The target is dihydrofolate reductase from Mycoplasmopsis.

Target sequence: MILASTVSGLIGLKDNTLPWYIPKDLIFFSEQTKNSILIFGNNTFQNLPEKMFINKKNRKFYVLSIEKIRQNTNFIDKEFNSISELELFLTENNNKNKDIYLCGGKFIYETFFNHASELYLTTIKNNLDKNFKDEEKIILDIKKIKSFFKNKEKIIYEDFQIKIEKYSK

Starting nanobody, numbered sequentially along the chain: QVQLQESGGGLVQPGGSLRLSCAASGDISSFSLLGWYRQSPGKQRELVATIFLDGTIEHVYSVKGRFTISRENAKNAWYLQMNSLKPEDTGVYYCHAFDKKLKASWGQGTQVTVSS

Modelled complex:
């Protein structure tokens, strides 16, 4: 599981934008997830930066889609049409020697976090939440997620703006 | 480990120009990110401009159209051309390099003061 949030759990805005631009986190995500299976919800997949599709770095894009017709369907390597279908995949592939990342959004993280063994968490230190109304924000229950990943294994990177940490169950 | 040194800061009047240079002690051609950050008095350090390995350039909105980042791999250097300077651009400017192994290098900073 790999995600970026503020301390309060802000992970995005309802208009499908991020309230931050942090190139170092983009570089970390890109390097950490190369040669891996990336699992997205439909909304998150449809709003991925174009650069992700151009520079795929041997990633496979697996998408949970319930009912919607989507753009960029030629970049989808596998589609799940139900929660149960994705849950079965995660259960059957948990012990394979292949990196699988839950990459969001909120629904993917909150529904499937208990299938992950590790959390890569980027914390944005800036208090960005005060700049937006509650109805504009997409908030993850970050306290619940962190309570499941009890073991802080290491700080991968830290500066004045961000902290990148690895946790395990 | 690459060492970085800024130069070209100073005092300038509003509307003036400065060119900052960052000299690296080693090869810069493989860094994922080369950038300029600044810290204004009483504020946190912020990104000003960045150039990626693929040549993509990004600027913070407040300097877009006024500042230009560029690189010279053969000289192990990159630059910030700052035009139409405003008092709000006053601060310490740091050059920064970041690689895919998550190793960061920072310069010691150069003062830019925009005052009438």
């Amino acid at each position: 599981m790999i995600l970026a949030s503020t301390v309060s759990g802000l992970i995005g805005l309802k208009d499908n934008t991020l309230p931050w631009y942090i190139p170092k986190d983009l570089i970390f995500f890109s390097e950490q997830t190369k040669n891996s299976i990336l699992i997205f919800g439909n909304n998150t997949f449809q709003n991925l930066p174009e650069k992700m599709f151009i520079n795929k770095k041997n990633r496979k894009f697996y998408v949970l889609s319930i009912e919607k017709i989507r753009q960029n369907t030629n970049f989808i390597d596998k589609e799940f049409n139900s929660i149960s279908e994705l849950e079965l995949f995660l259960t059957e592939n948990n012990n394979k020697n292949k990196d699988i990342y839950l990459c969001g959004g909120k629904f993917i993280y909150e529904t499937f976090f208990n299938h992950a063994s590790e959390l890569y968490l980027t914390t944005i230190k800036n208090n960005l939440d005060k700049n937006f109304k509650d109805e504009e924000k997409i908030i993850l229950d970050i306290k619940k997620i962190k309570s499941f990943f009890k073991n802080k294994e290491k700080i991968i990177y830290e500066d004045f703006q961000i902290k990148i940490e690895k946790y395990s169950k | 480990q690459v060492q970085l040194q800024e130069s070209g800061g100073g005092l300038v009047q509003p509307g003036g120009s400065l060119r900052l240079s960052c000299a690296a002690s080693g090869d810069i051609s493989s860094f994922s990110l080369l950038g300029w950050y600044r810290q204004s008095p009483g504020k946190q350090r912020e990104l000003v401009a960045t150039i990626f390995l693929d040549g993509t350039i990004e600027h913070v909105y407040s300097v877009k159209g006024r500042f230009t980042i560029s690189r010279e791999n053969a000289k192990n250097a990159w630059y910030l051309q700052m035009n139409s300077l405003k008092p709000e651009d006053t601060g310490v400017y740091y050059c920064h390099a970041f690689d895919k192994k998550l190793k960061a290098s920072w310069g010691q900073g150069t003062q830019v003061t925009v005052s009438s």

Every structure and outcome here is a computed prediction, and none has been tested by experiment.

The first step substitutes F to L at position 98, in the binder's CDR3. The predicted effect on target engagement is a large reduction relative to the parent, the best design so far. F98 lies against the target's helical K24 and I27 and against Y157 on a strand. With leucine, the complex has no reliable pose. A smaller, branched side chain probably cannot span this patch as the flat ring does. F98 stays.

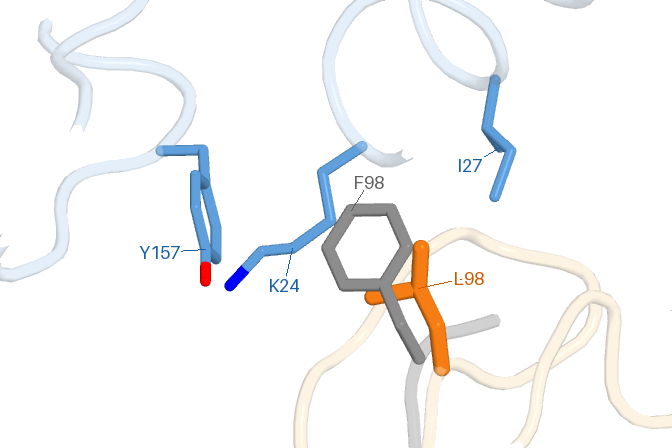
F to L at position 98, overlaid on the parent's pose near target K24, I27 and Y157, with the old side chain gray, the new one orange and target residues blue. Each close-up shows one of several predicted models, with close polar atoms joined by dashes; a bond that most other predictions lack is treated as absent in the text.

Next comes E to H at position 58, in CDR2. In terms of predicted binding, this makes the binder superior to the parent. Both side chains touch Y21 in a target loop, but histidine's ring may suit a tyrosine better than a negatively charged carboxylate does. Contact with target I27 also passes from the binder's L33 to its F52. This variant becomes the parent.

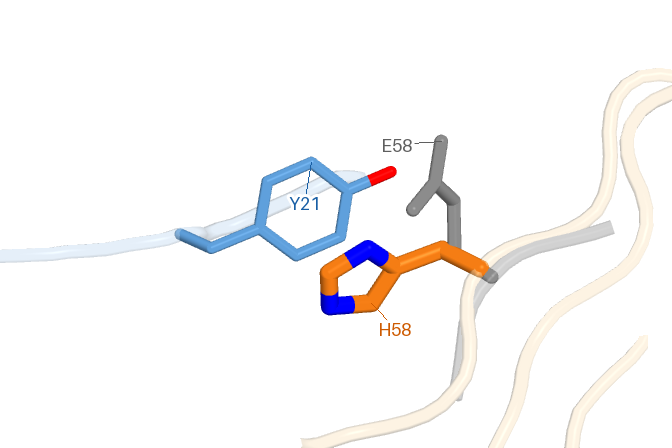
E to H at position 58, beside target Y21.

Introduced into the new parent, S to A at position 32, in CDR1, produces a gain in predicted binding. Both residues rest against target I27, and dropping the hydroxyl plausibly gives that greasy side chain a more compatible neighbor. Elsewhere, binder T50 meets target P23, while binder Q44 loses a hydrogen bond to target N126. A32 is carried forward.

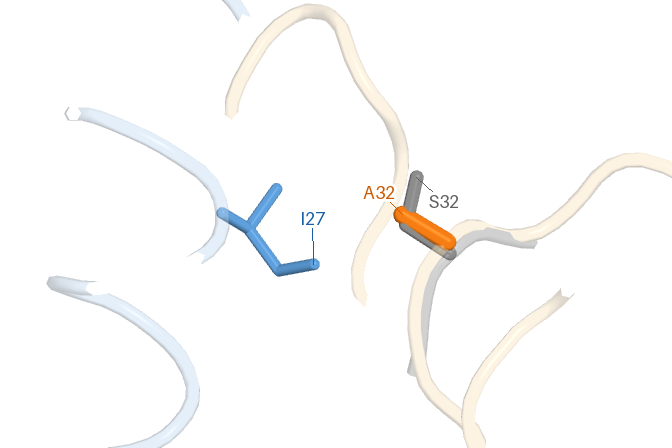
S to A at position 32, beside target I27.

If F to Q at position 98 is engineered into the binder, the target is expected to find it a much looser partner. As with leucine, no trustworthy pose emerges. A flexible, polar amide seems a poor replacement for the ring that covers target K24, I27 and Y157. The parent is unchanged.

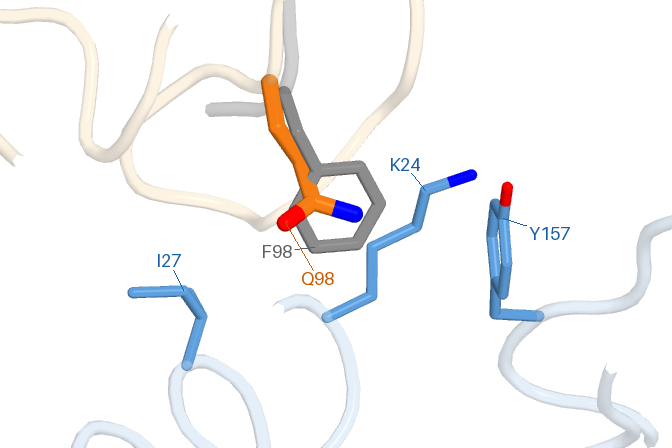
F to Q at position 98, overlaid on the parent's pose near target K24, I27 and Y157.

For T to Y at position 50, in CDR2, computed engagement falls far below the parent's. Tyrosine touches target P23, as threonine does, but the binder's framework L47 loses that proline, while its L33 regains target I27. The bulky ring may be pushing its neighbors out of register. T50 is kept.

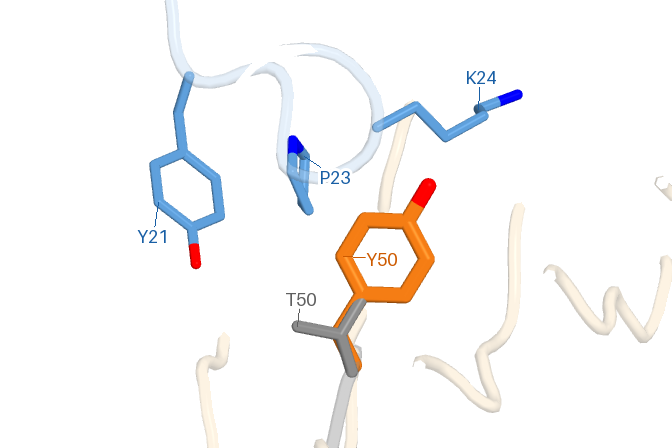
T to Y at position 50, with target Y21, P23 and K24.

As for binding the target, F to W at position 98 is predicted to leave the binder far inferior to the parent. Tryptophan still reaches target K24, I27 and Y157, and binder L33 picks up I27, so the contacts alone do not explain the drop. Taken with leucine and glutamine, the result suggests a site that is particular about size and shape, where being aromatic is not enough. F98 remains.

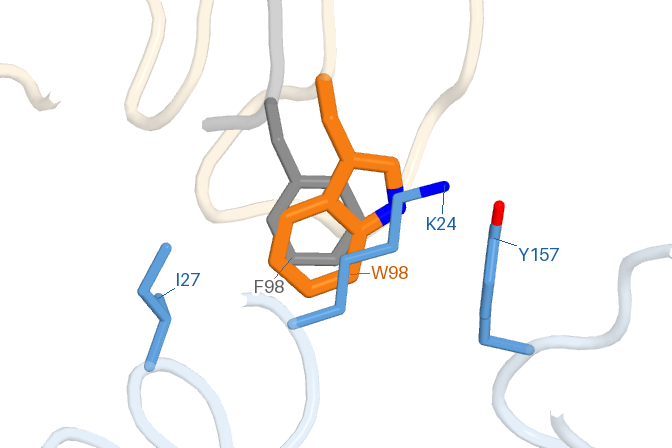
F to W at position 98, with target K24, I27 and Y157.

Introduced together, F to W at position 52, in CDR2, and K to R at position 100, in CDR3, produce no net change in predicted binding. W52 keeps phenylalanine's contacts with target P23 and I27, adds L26 and hydrogen-bonds to Y21. R100 stays against target E31 and forms a salt bridge with it, but comes close to the target's positive K57. Binder L33 gains I27, while L47 and T50 both lose P23. These gains and losses may cancel, and neither substitution is kept.

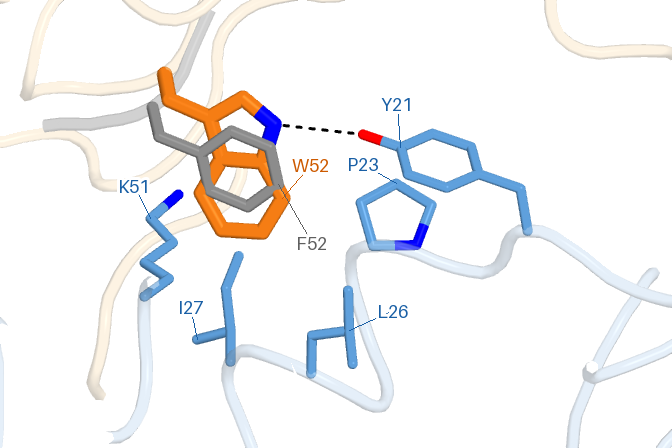
F to W at position 52, with target Y21, P23, L26, I27 and K51.

If F to W at position 52 is paired instead with L to K at position 102, in CDR3, the target is predicted to find the binder a far looser partner. The complex cannot be placed with any certainty. In the parent, L102 leans on target F28, a hydrophobic surface that would ill suit a charge. Since W52 is tolerated in the previous step, lysine is the likelier cause, although it is not tested alone. The parent stands.

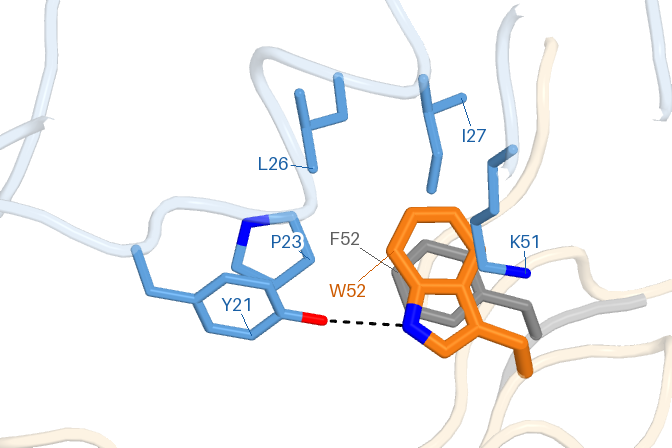
F to W at position 52, with target Y21, P23, L26, I27 and K51.

The next step combines L to F at position 33, in CDR1, with D to L at position 54, in CDR2. Modelled engagement is greatly reduced. F33 adds target I27 to leucine's contacts with P23 and K24, while L54 gives up aspartate's faint touch on target K51. Binder T50 loses P23, Q44 regains its hydrogen bond to target N126, and K100 approaches the like charge of target K57. Crowding at position 33 or the lost negative charge near K51 could be responsible, but the two cannot be separated. Both substitutions are dropped.

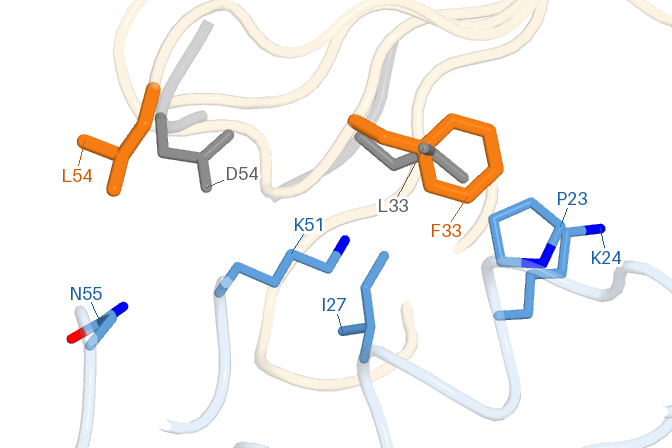
L to F at position 33 and D to L at position 54, with target P23, K24, I27, K51 and N55.

In terms of binding, F to D at position 52 with D to Y at position 99, in CDR3, is expected to make the binder much worse than the parent. D52 trades the ring's contacts with target P23 and I27 for a salt bridge to target K51, which also hydrogen-bonds to binder T56. Y99 makes no lasting contact, where aspartate grazes I27. Binder L47 loses Y21 and P23, and T50 loses P23. The new polar bonds probably cannot repay so much lost packing, though Y99 may share the blame. Neither substitution is retained.

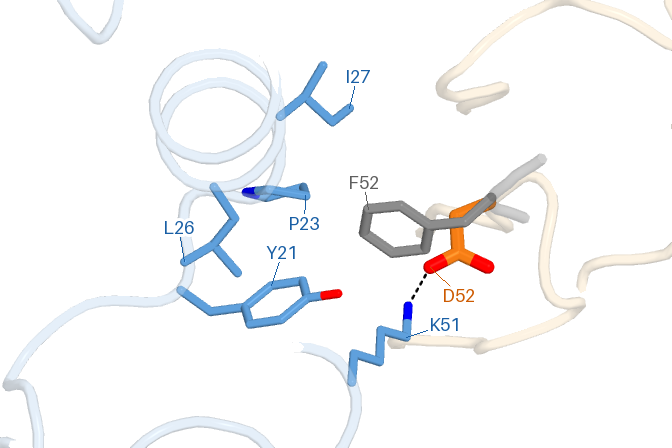
F to D at position 52, with target Y21, P23, L26, I27 and K51.

Introduced into the parent, L to D at position 53, in CDR2, and A to D at position 104, in CDR3, produce a predicted gain in binding. Position 53 has no persistent target contact before or after. A104 simply touches target Y157, whereas D104 keeps that contact, hydrogen-bonds to the tyrosine and forms a salt bridge with target K24. Binder L33 also gains I27, and F52 extends to Y21 and L26. The contacts point to D104, which adds polar bonds without sacrificing packing, but an indirect contribution from D53 cannot be excluded. Both pass into the new parent.

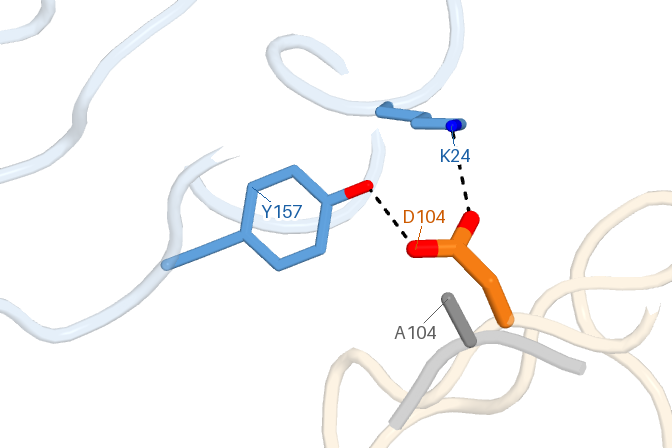
A to D at position 104, with target K24 and Y157.

With L to M at position 33 engineered in, the target is expected to find the binder a looser partner. Methionine keeps leucine's contacts with target P23, K24 and I27, but binder T50 loses P23 and F52 loses Y21 and L26. Leucine's shape may help to seat these CDR2 neighbors in a way that a flexible, unbranched chain cannot. L33 stays.

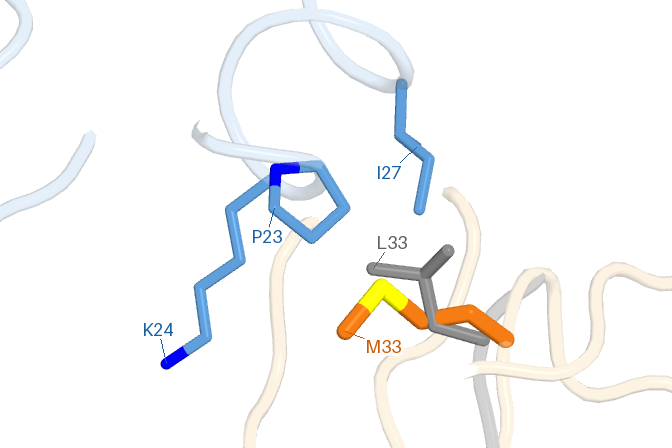
L to M at position 33, with target P23, K24 and I27.

For K to R at position 100, now made alone, predicted engagement is comparable to the parent's. In this parent, lysine already lies against target E31 and forms a salt bridge with it. Arginine does the same while again nearing target K57, so it seems to add nothing useful. K100 is kept.

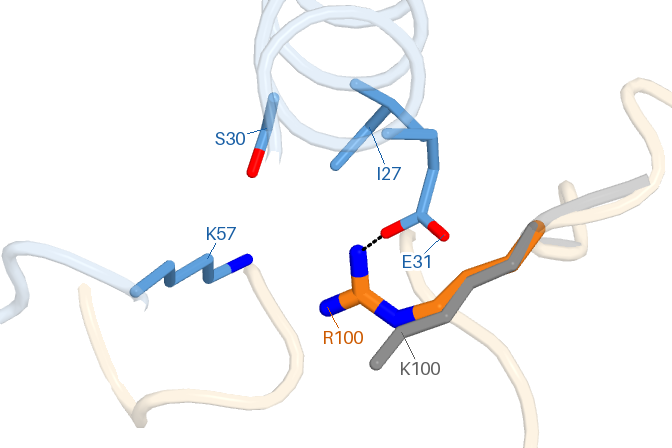
K to R at position 100, with target I27, S30, E31 and K57.

In terms of computed binding, L to V at position 33 makes the binder inferior to the parent. The shorter valine holds target P23 and I27 but no longer reaches K24, and binder F52 loses L26. Alongside methionine, this suggests that hydrophobicity is not sufficient here, and that leucine's length and branching both matter. The parent is retained.

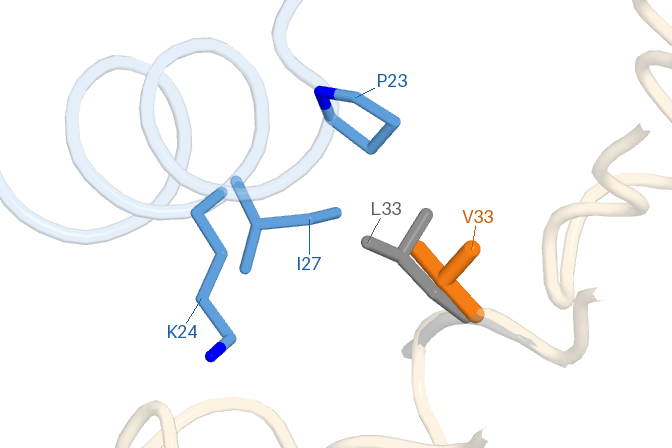
L to V at position 33, with target P23, K24 and I27.

Introduced into the parent, L to G at position 102 produces a loss in predicted binding. L102 now covers target F28 and Y157, whereas glycine only brushes Y157. Binder K100 also loses its salt bridge to target E31. Removing the side chain probably uncovers the aromatic patch and may loosen CDR3 as well. L102 stays.

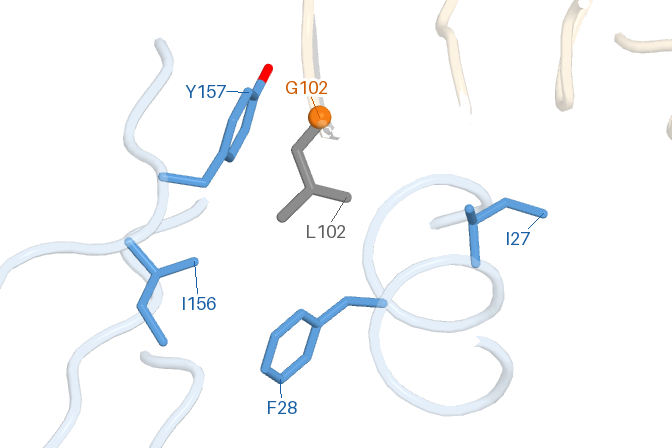
L to G at position 102, with target I27, F28, I156 and Y157.

The best design overall carries S to A at position 32, L to D at position 53, E to H at position 58 and A to D at position 104. It is predicted to bind far better than the starting nanobody, with a confidently modelled interface.

Final sequence: QVQLQESGGGLVQPGGSLRLSCAASGDISSFALLGWYRQSPGKQRELVATIFDDGTIHHVYSVKGRFTISRENAKNAWYLQMNSLKPEDTGVYYCHAFDKKLKDSWGQGTQVTVSS

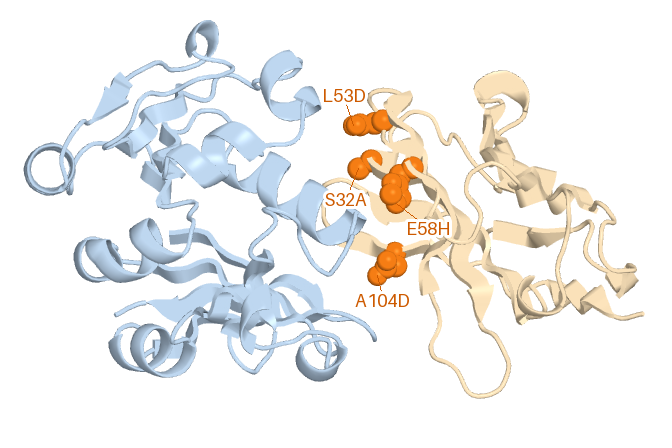
The final complex, with the target pale blue, the binder pale orange and the side chains that differ from the start as orange spheres.

The predictions favor a binder that covers the target helix from P23 to F28, and the neighboring Y157, with closely fitted nonpolar side chains. On the binder, that means phenylalanine at 98, leucines at 33 and 102, alanine at 32, a compact residue such as threonine at 50, and an aromatic ring at 52. Histidine at 58 suits target Y21. The binder's framework contributes too, with L47 against Y21 and P23 and with Y37, R45 and W106 against F160, although these positions are never varied.

Charge appears most useful where it accompanies packing: binder D104, introduced together with D53, pairs with target K24 and Y157, and either lysine or arginine at 100 pairs with target E31. The predictions argue against replacing F98, enlarging T50, reshaping L33 or removing the side chain of L102. Less certainly, because those substitutions come in pairs, they also disfavor a charge in place of the hydrophobic residue at 52 or 102.